Designing a minibinder for a Bacteroidales glycosyl transferase

The target is a glycosyl transferase family 1 domain-containing protein from Bacteroidales: MHIGYDAKRLFNNFTGLGNYSRTLIDTLTAEFPDNEYLLYTPKIKDDATVRSYCSKEHCQTRVPEGIVRGSLWRSCGLARDLQRDKVDLFHGLSHELPHGLAGVRIPAVVTMHDVAWRTFPAMYHRWDRAIYDFKARHACREAQRIVAISEATKRDVCDFYNVEEEKVEVIYQPVQELYYAEPNKELAQQRLKGYLPQLPADYLLYVGSVNSRKNLLGIVRALEAIPAGERLPLVVVGNGREYLEEVNSYVRSHQLSQWFLLFTDIHDNRLLRYLYECAAAFVYPSFSEGFGLPVVEAQLCGTPVVTSNVSCLPEAGGPHALLADPAQPESIAHAIRTLLADDDARRQRGRNSRQWAFETFAPARLAKQMMQMYRGVVGEK

The starting binder has 63 residues: MLEAAKKMTPDQREFAMAIFFHFLEEYHGDDAPEEFRKYLKHFFPFLTEADVDELVNFYKAVR

Co-folded model of the target and the binder:
């Protein structure tokens, strides 16, 4: 099968959408090497990691060669190139589909990660909301199937874009292969001591962007509510803007500085894996997510999780995560204290979490589900 | 509704909106209005110069 992909994010984005695109291609090519994966992009960033996809086995890269160039080619000129290349199915990886696919009779699938411009409109400029809404409405109408990365995202897509539930299939986001290796806490501790000698022996972990939606301040307030004799320091891996300054100011003014370690420049996924593996608990009380990838990553590392009782966080956390009300720091604090009260129960919860996540988010399961959906779409026409 | 849009089918309006939003989002150079004009003429050759002027002036006012 010739499967075409909107690869703009794969070649040019180094955050969630780019990581999704690259991990999905890696997973599908490993599980289904008998297909041709055609990667359409207007531009290829000068970076060794993304450029390696130009020579990846089973993949072919396509760039604009005609009159219509750049981002306009991706939206308005791509259909002719797909027809020339005999593409059987096109998959838009991030809320968008090219125009003109019906005219060349190429079926399409689109992945919806979230609809944040609808659920959190104050975070977006007026014209950006209009642009994203227009693109999403077009994609949801034109697609034969819509992939939602969570049940929470499926509900939002159906509600905001008036899409029938039968058109939307939940296929969880694939996790990078390195998280599936067997945890080795002794090795991880040795490596962390070398790279981050200031790291406490026992700590709570947060990984992610630092903004109001992710609710880092809720964690800090939860720590404040925990008696100092029961408290562990919070290690934060991430960066932010004005909200991060708000968090830092709160930490200082409330005498919590000894309980708060911030790393803004950790980009090595192996180092991040060691941080997950050695954490006493991972704390992720976001108000809303498309999938909650850090929750799954922490669980695959054998680390028990405290996460939110809203959005997709319950489905990402599964039966062994502790759920808290993200609006109530005392709820978060209660969940943390429950984990810290019994070391043996906490460690067993971590092992149970890993087993569940390993089975639930297995790359082979997700790849088979995706390929079965592709075959169904192509078989319908 | 713009007079140019009244001459379009719903599908043609959708396609014109796609071009408009792409220029609004991605194209920030001083030549953007004339590039927008070029693609409007290419995709909608039935539009008069007055129709194209209306669309380009709308784009200029929004960008």

The target site includes a hydrophobic helical face (Trp127, Ala130, Ile131, Phe134) bordered by Lys135, His138 and Arg141. Nearby lie His99, on a loop, and a stretch from Ile67 to Cys76. The binder engages mainly through helix 2. Residues numbered above 63 are the target's, and the rest are the binder's unless stated otherwise.

All structures and changes in binding here are computed, not measured. Each design is built from the best so far, called the reference, and compared with it.

Problem: What follows from changing Phe43 to Asn in helix 3?

Solution: Predicted binding is much weaker, and the reference stands. Phe43 only grazes Val68, yet with Asn the binder has no reliable placement. The ring may support the binder's own fold, a job poorly suited to a small polar amide.

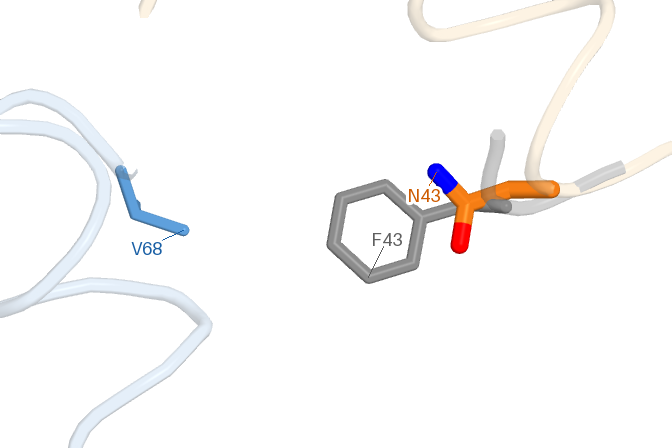
Phe43 to Asn, with the old side chain gray, the new one orange and target Val68 blue. The close-ups each come from a single predicted structure, whose polar contacts are dashed; a bond that most other predictions lack is treated as absent in the text.

Problem: How does Ala18 to Phe, in helix 2, fare?

Solution: Predicted affinity increases, making this design the reference. Ala18 rests against His99 and Phe134. Phe keeps both and also reaches Cys76 and His138, apparently filling space that a methyl group leaves empty.

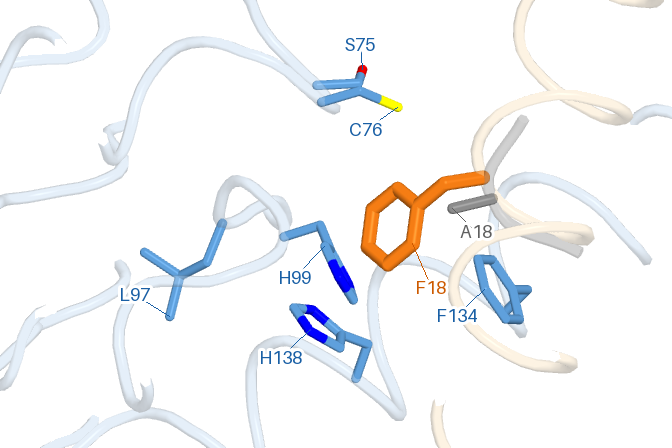
Ala18 to Phe among target Ser75, Cys76, Leu97, His99, Phe134 and His138.

Problem: What does Glu14 to Val do in helix 2?

Solution: The design is expected to be a much weaker binder and is dropped. Glu14 lies against Phe134 and forms a salt bridge with Arg141. Val cannot pair with that charge, which may contribute to the lack of a dependable pose.

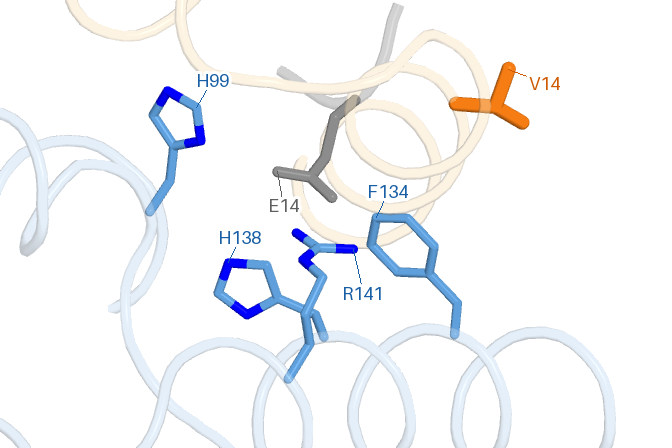
Glu14 to Val, laid onto the earlier design's pose, with target His99, Phe134, His138 and Arg141.

Problem: What if Phe15 to Ile and Glu26 to Gln, in helix 2, accompany Phe43 to Leu?

Solution: The combination underperforms heavily in silico. Position 15 keeps His99 but loses Cys76, position 26 gives up its salt bridge to target Lys8, and Leu43 makes no lasting target contact. The blame cannot be assigned to one change.

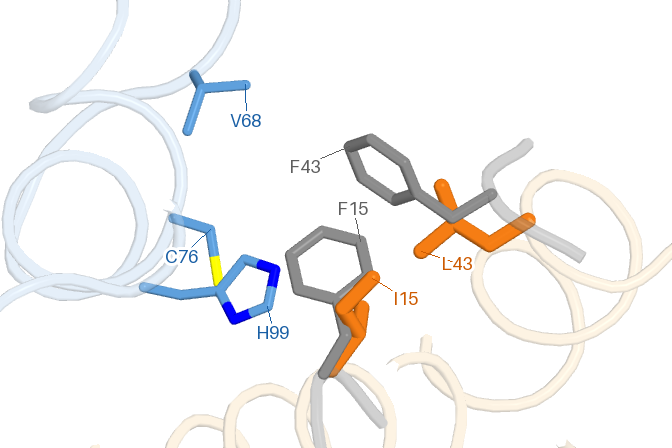
Phe15 to Ile and Phe43 to Leu, with target Val68, Cys76 and His99.

Problem: How does helix 2 take Phe20 to Thr, Phe21 to Val and Leu24 to Phe?

Solution: Predicted affinity decreases sharply. Phe21 spans Trp127, Ala130, Ile131 and Phe134, whereas Val reaches only Ile131 and Phe134. Positions 20 and 24 also leave Trp127, so uncovering that broad ring is a plausible shared cause.

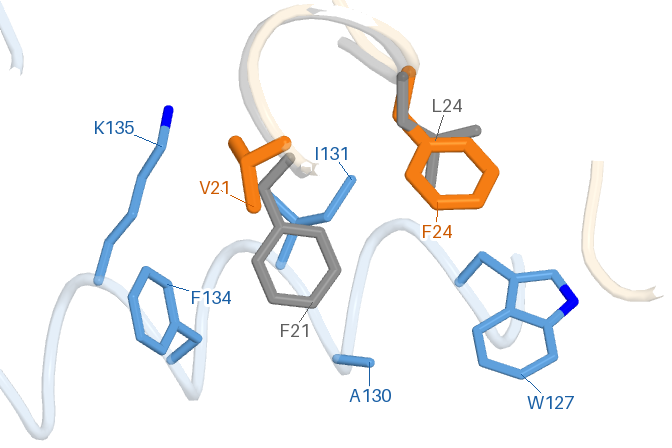
Phe21 to Val and Leu24 to Phe, with target Trp127, Ala130, Ile131, Phe134 and Lys135.

Problem: What comes of Phe18 to Trp, Glu25 to Arg and Glu26 to Val, all in helix 2?

Solution: The design is far inferior by the score, with no trustworthy pose. Trp may be too large for the space Phe18 fills, Arg would bring positive charge toward Lys135, the partner of Glu25, and Val cannot pair with target Lys8. Any of these could matter.

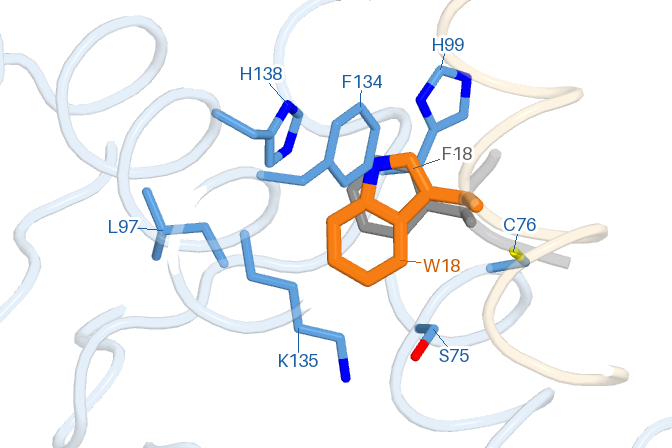
Phe18 to Trp among target Ser75, Cys76, Leu97, His99, Phe134, Lys135 and His138.

Problem: What about Leu24 to Tyr alone?

Solution: Predicted binding is far weaker. Tyr meets Trp127 and Ile131 just as Leu does, but Phe21 loses Trp127 and Ala130. The larger side chain seems to displace its neighbor.

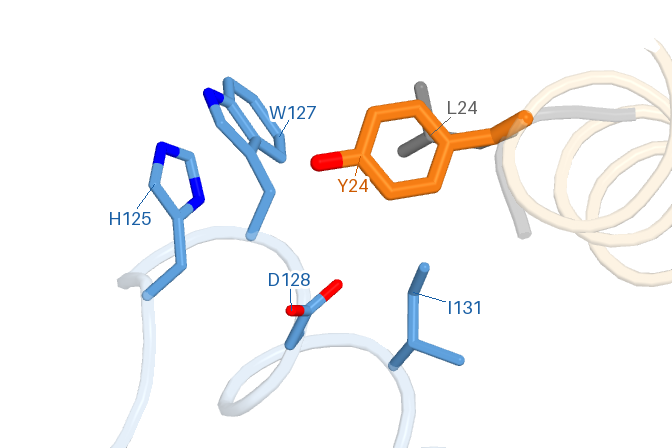
Leu24 to Tyr beside target His125, Trp127, Asp128 and Ile131.

Problem: What happens when Glu14 to Val and Glu26 to Gln join Val62 to Ala, in helix 4?

Solution: The design underperforms in silico. The salt bridges to target Arg141 and Lys8 vanish. Val14 settles against His99 and Ala62 adds a backbone hydrogen bond to Trp127, apparently without compensating. The setback is smaller than with Val14 alone, for reasons that remain unclear.

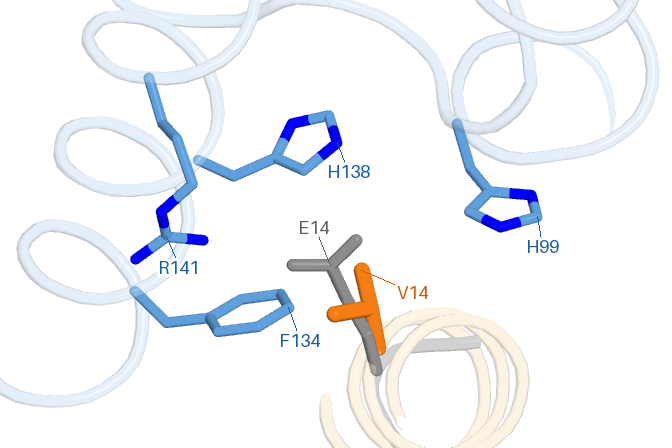
Glu14 to Val near target His99, Phe134, His138 and Arg141.

Problem: How does Phe43 to Ile compare with the reference?

Solution: It is expected to be a weaker binder. Only a light touch on Val68 disappears, which explains little. Ile costs less than Asn, consistent with a preference for hydrophobic bulk here.

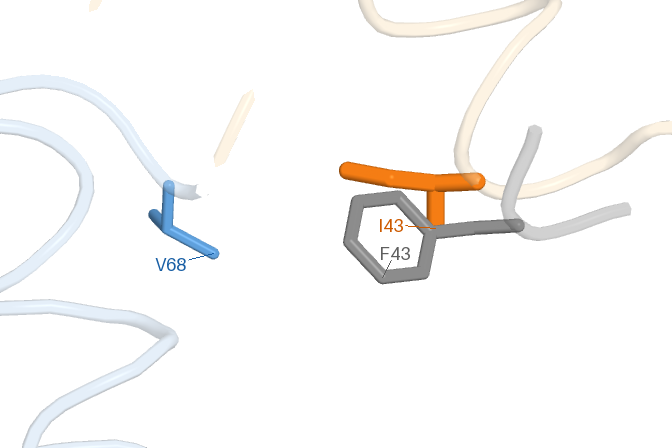
Phe43 to Ile near target Val68.

Problem: What is the effect of Phe18 to Thr?

Solution: Predicted affinity decreases greatly. Thr hydrogen-bonds to His99 but cannot reach Cys76, Phe134 or His138. A polar bond seems a poor trade for the ring's packing.

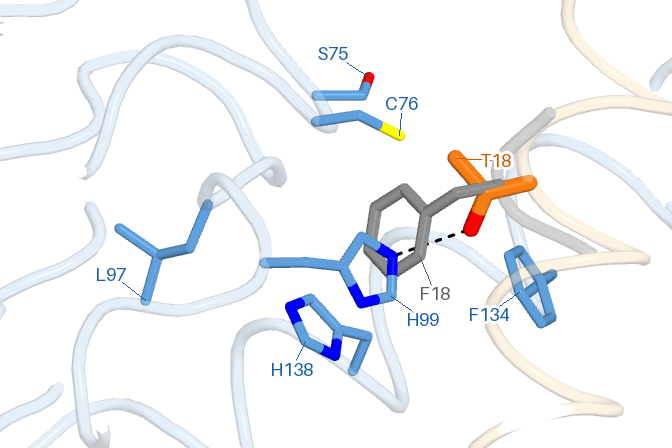
Phe18 to Thr among target Ser75, Cys76, Leu97, His99, Phe134 and His138.

Problem: Where does Glu25 to Gln lead?

Solution: The design is inferior by the score. Gln stays against Ile131 but loses the salt bridge to Lys135, while Phe21 slips off Ala130 and Leu24 off Ile131. Either the missing charge or the looser packing could be responsible.

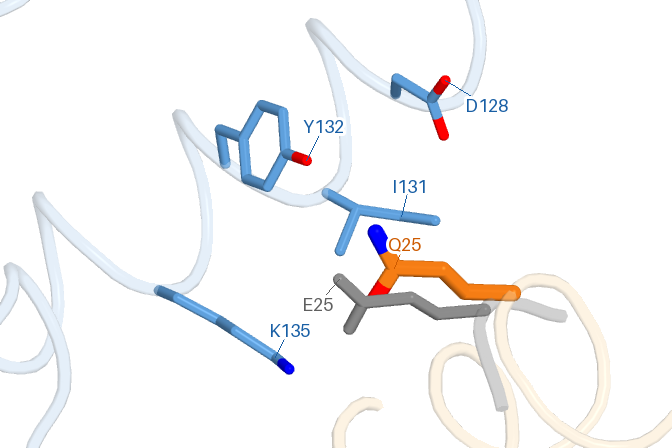
Glu25 to Gln with target Asp128, Ile131, Tyr132 and Lys135.

Problem: What does Phe15 to Leu bring?

Solution: Predicted binding is stronger, and this design becomes the reference. Leu retains Cys76 and His99, where Ile in the earlier combination keeps only His99. Asp11 gains a hydrogen bond to His99, although His22 loses one to Ser71 and Leu24 leaves Ile131. Leu may simply fit more comfortably, but the contacts do not settle it.

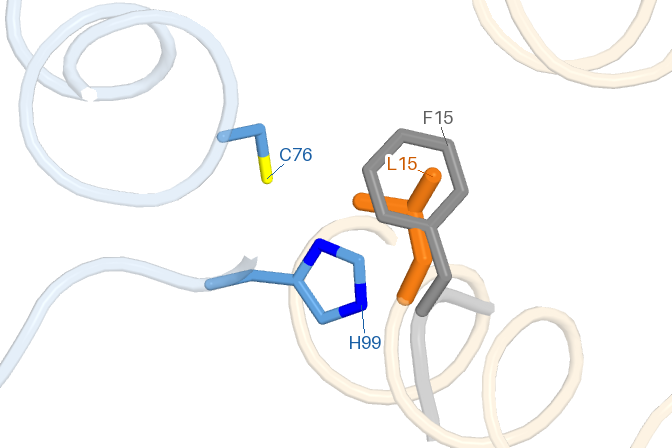
Phe15 to Leu beside target Cys76 and His99.

Problem: How do Leu24 to Ile and Glu25 to Asp fare with Tyr27 to Gly, in the adjoining loop?

Solution: Together they outperform the reference in silico and are carried forward. Ile24 keeps Trp127, and Phe20 now rests on it too. Asp25 stays on Ile131 but loses Lys135 and sits near the like charge of Asp128, normally a penalty. Neither Tyr27 nor Gly27 holds the target, though Gly might ease the turn. Which change helps is unresolved.

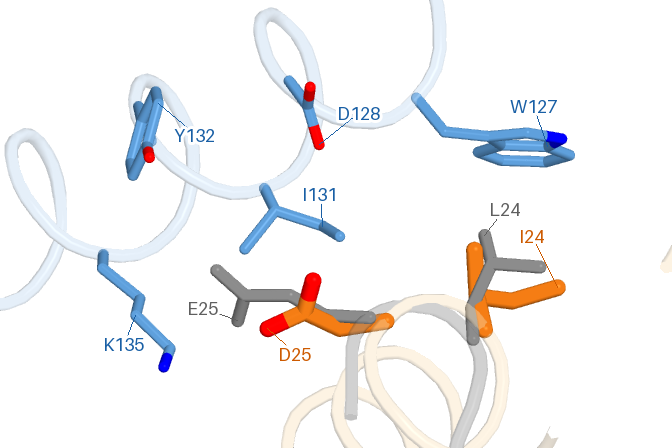
Glu25 to Asp and Leu24 to Ile, with target Trp127, Asp128, Ile131, Tyr132 and Lys135.

Problem: What results from Phe20 to Met and Phe21 to Leu, plus Tyr39 to Phe in helix 3?

Solution: Predicted binding is weaker, so the reference stays. Positions 20 and 21 lose Trp127, as does Val62, and Leu21 also misses Ala130. Phe39 keeps Val68 and Leu72 but lacks the hydroxyl that bonds to the Ile67 backbone. The lost packing and the lost bond may both contribute.

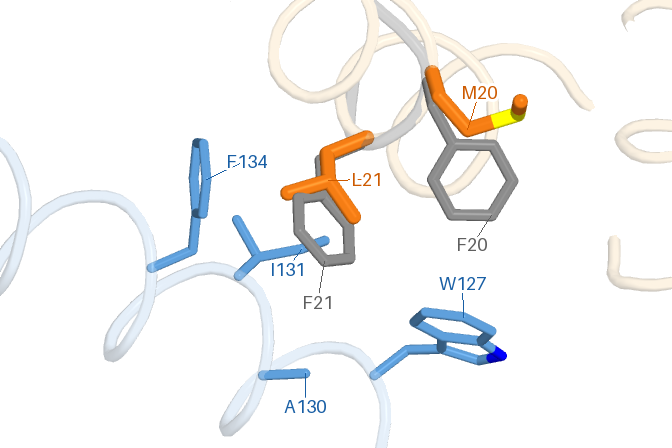
Phe21 to Leu and Phe20 to Met, with target Trp127, Ala130, Ile131 and Phe134.

The best design overall carries Phe15 to Leu, Ala18 to Phe, Leu24 to Ile, Glu25 to Asp and Tyr27 to Gly, and is expected to be a much stronger binder than the start: MLEAAKKMTPDQRELAMFIFFHFIDEGHGDDAPEEFRKYLKHFFPFLTEADVDELVNFYKAVR

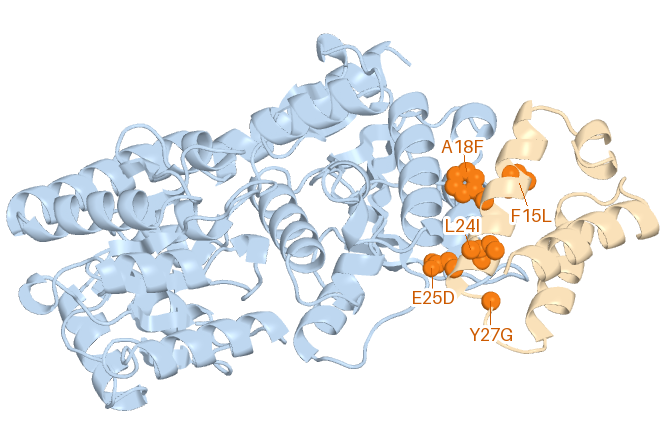
The whole final complex, with the target pale blue, the binder pale orange and side chains that differ from the start as orange spheres.

The predictions favor a binder whose helix 2 presents a closely fitted hydrophobic face. Single changes support Phe18 among Cys76, His99, Phe134 and His138, Leu15 against Cys76 and His99, and an acidic Glu14 facing Arg141, with Phe43 retained in helix 3. Combined changes suggest, less firmly, keeping aromatic Phe20 and Phe21 and aliphatic Ile24 around Trp127, and the Tyr39 hydroxyl for the Ile67 backbone. Position 25 does best with an acid, though the best design manages without the Lys135 salt bridge.

The predictions disfavor small or polar replacements at 18 and 43, Val at 14, a bulky aromatic at 24, and combinations that strip packing from Trp127.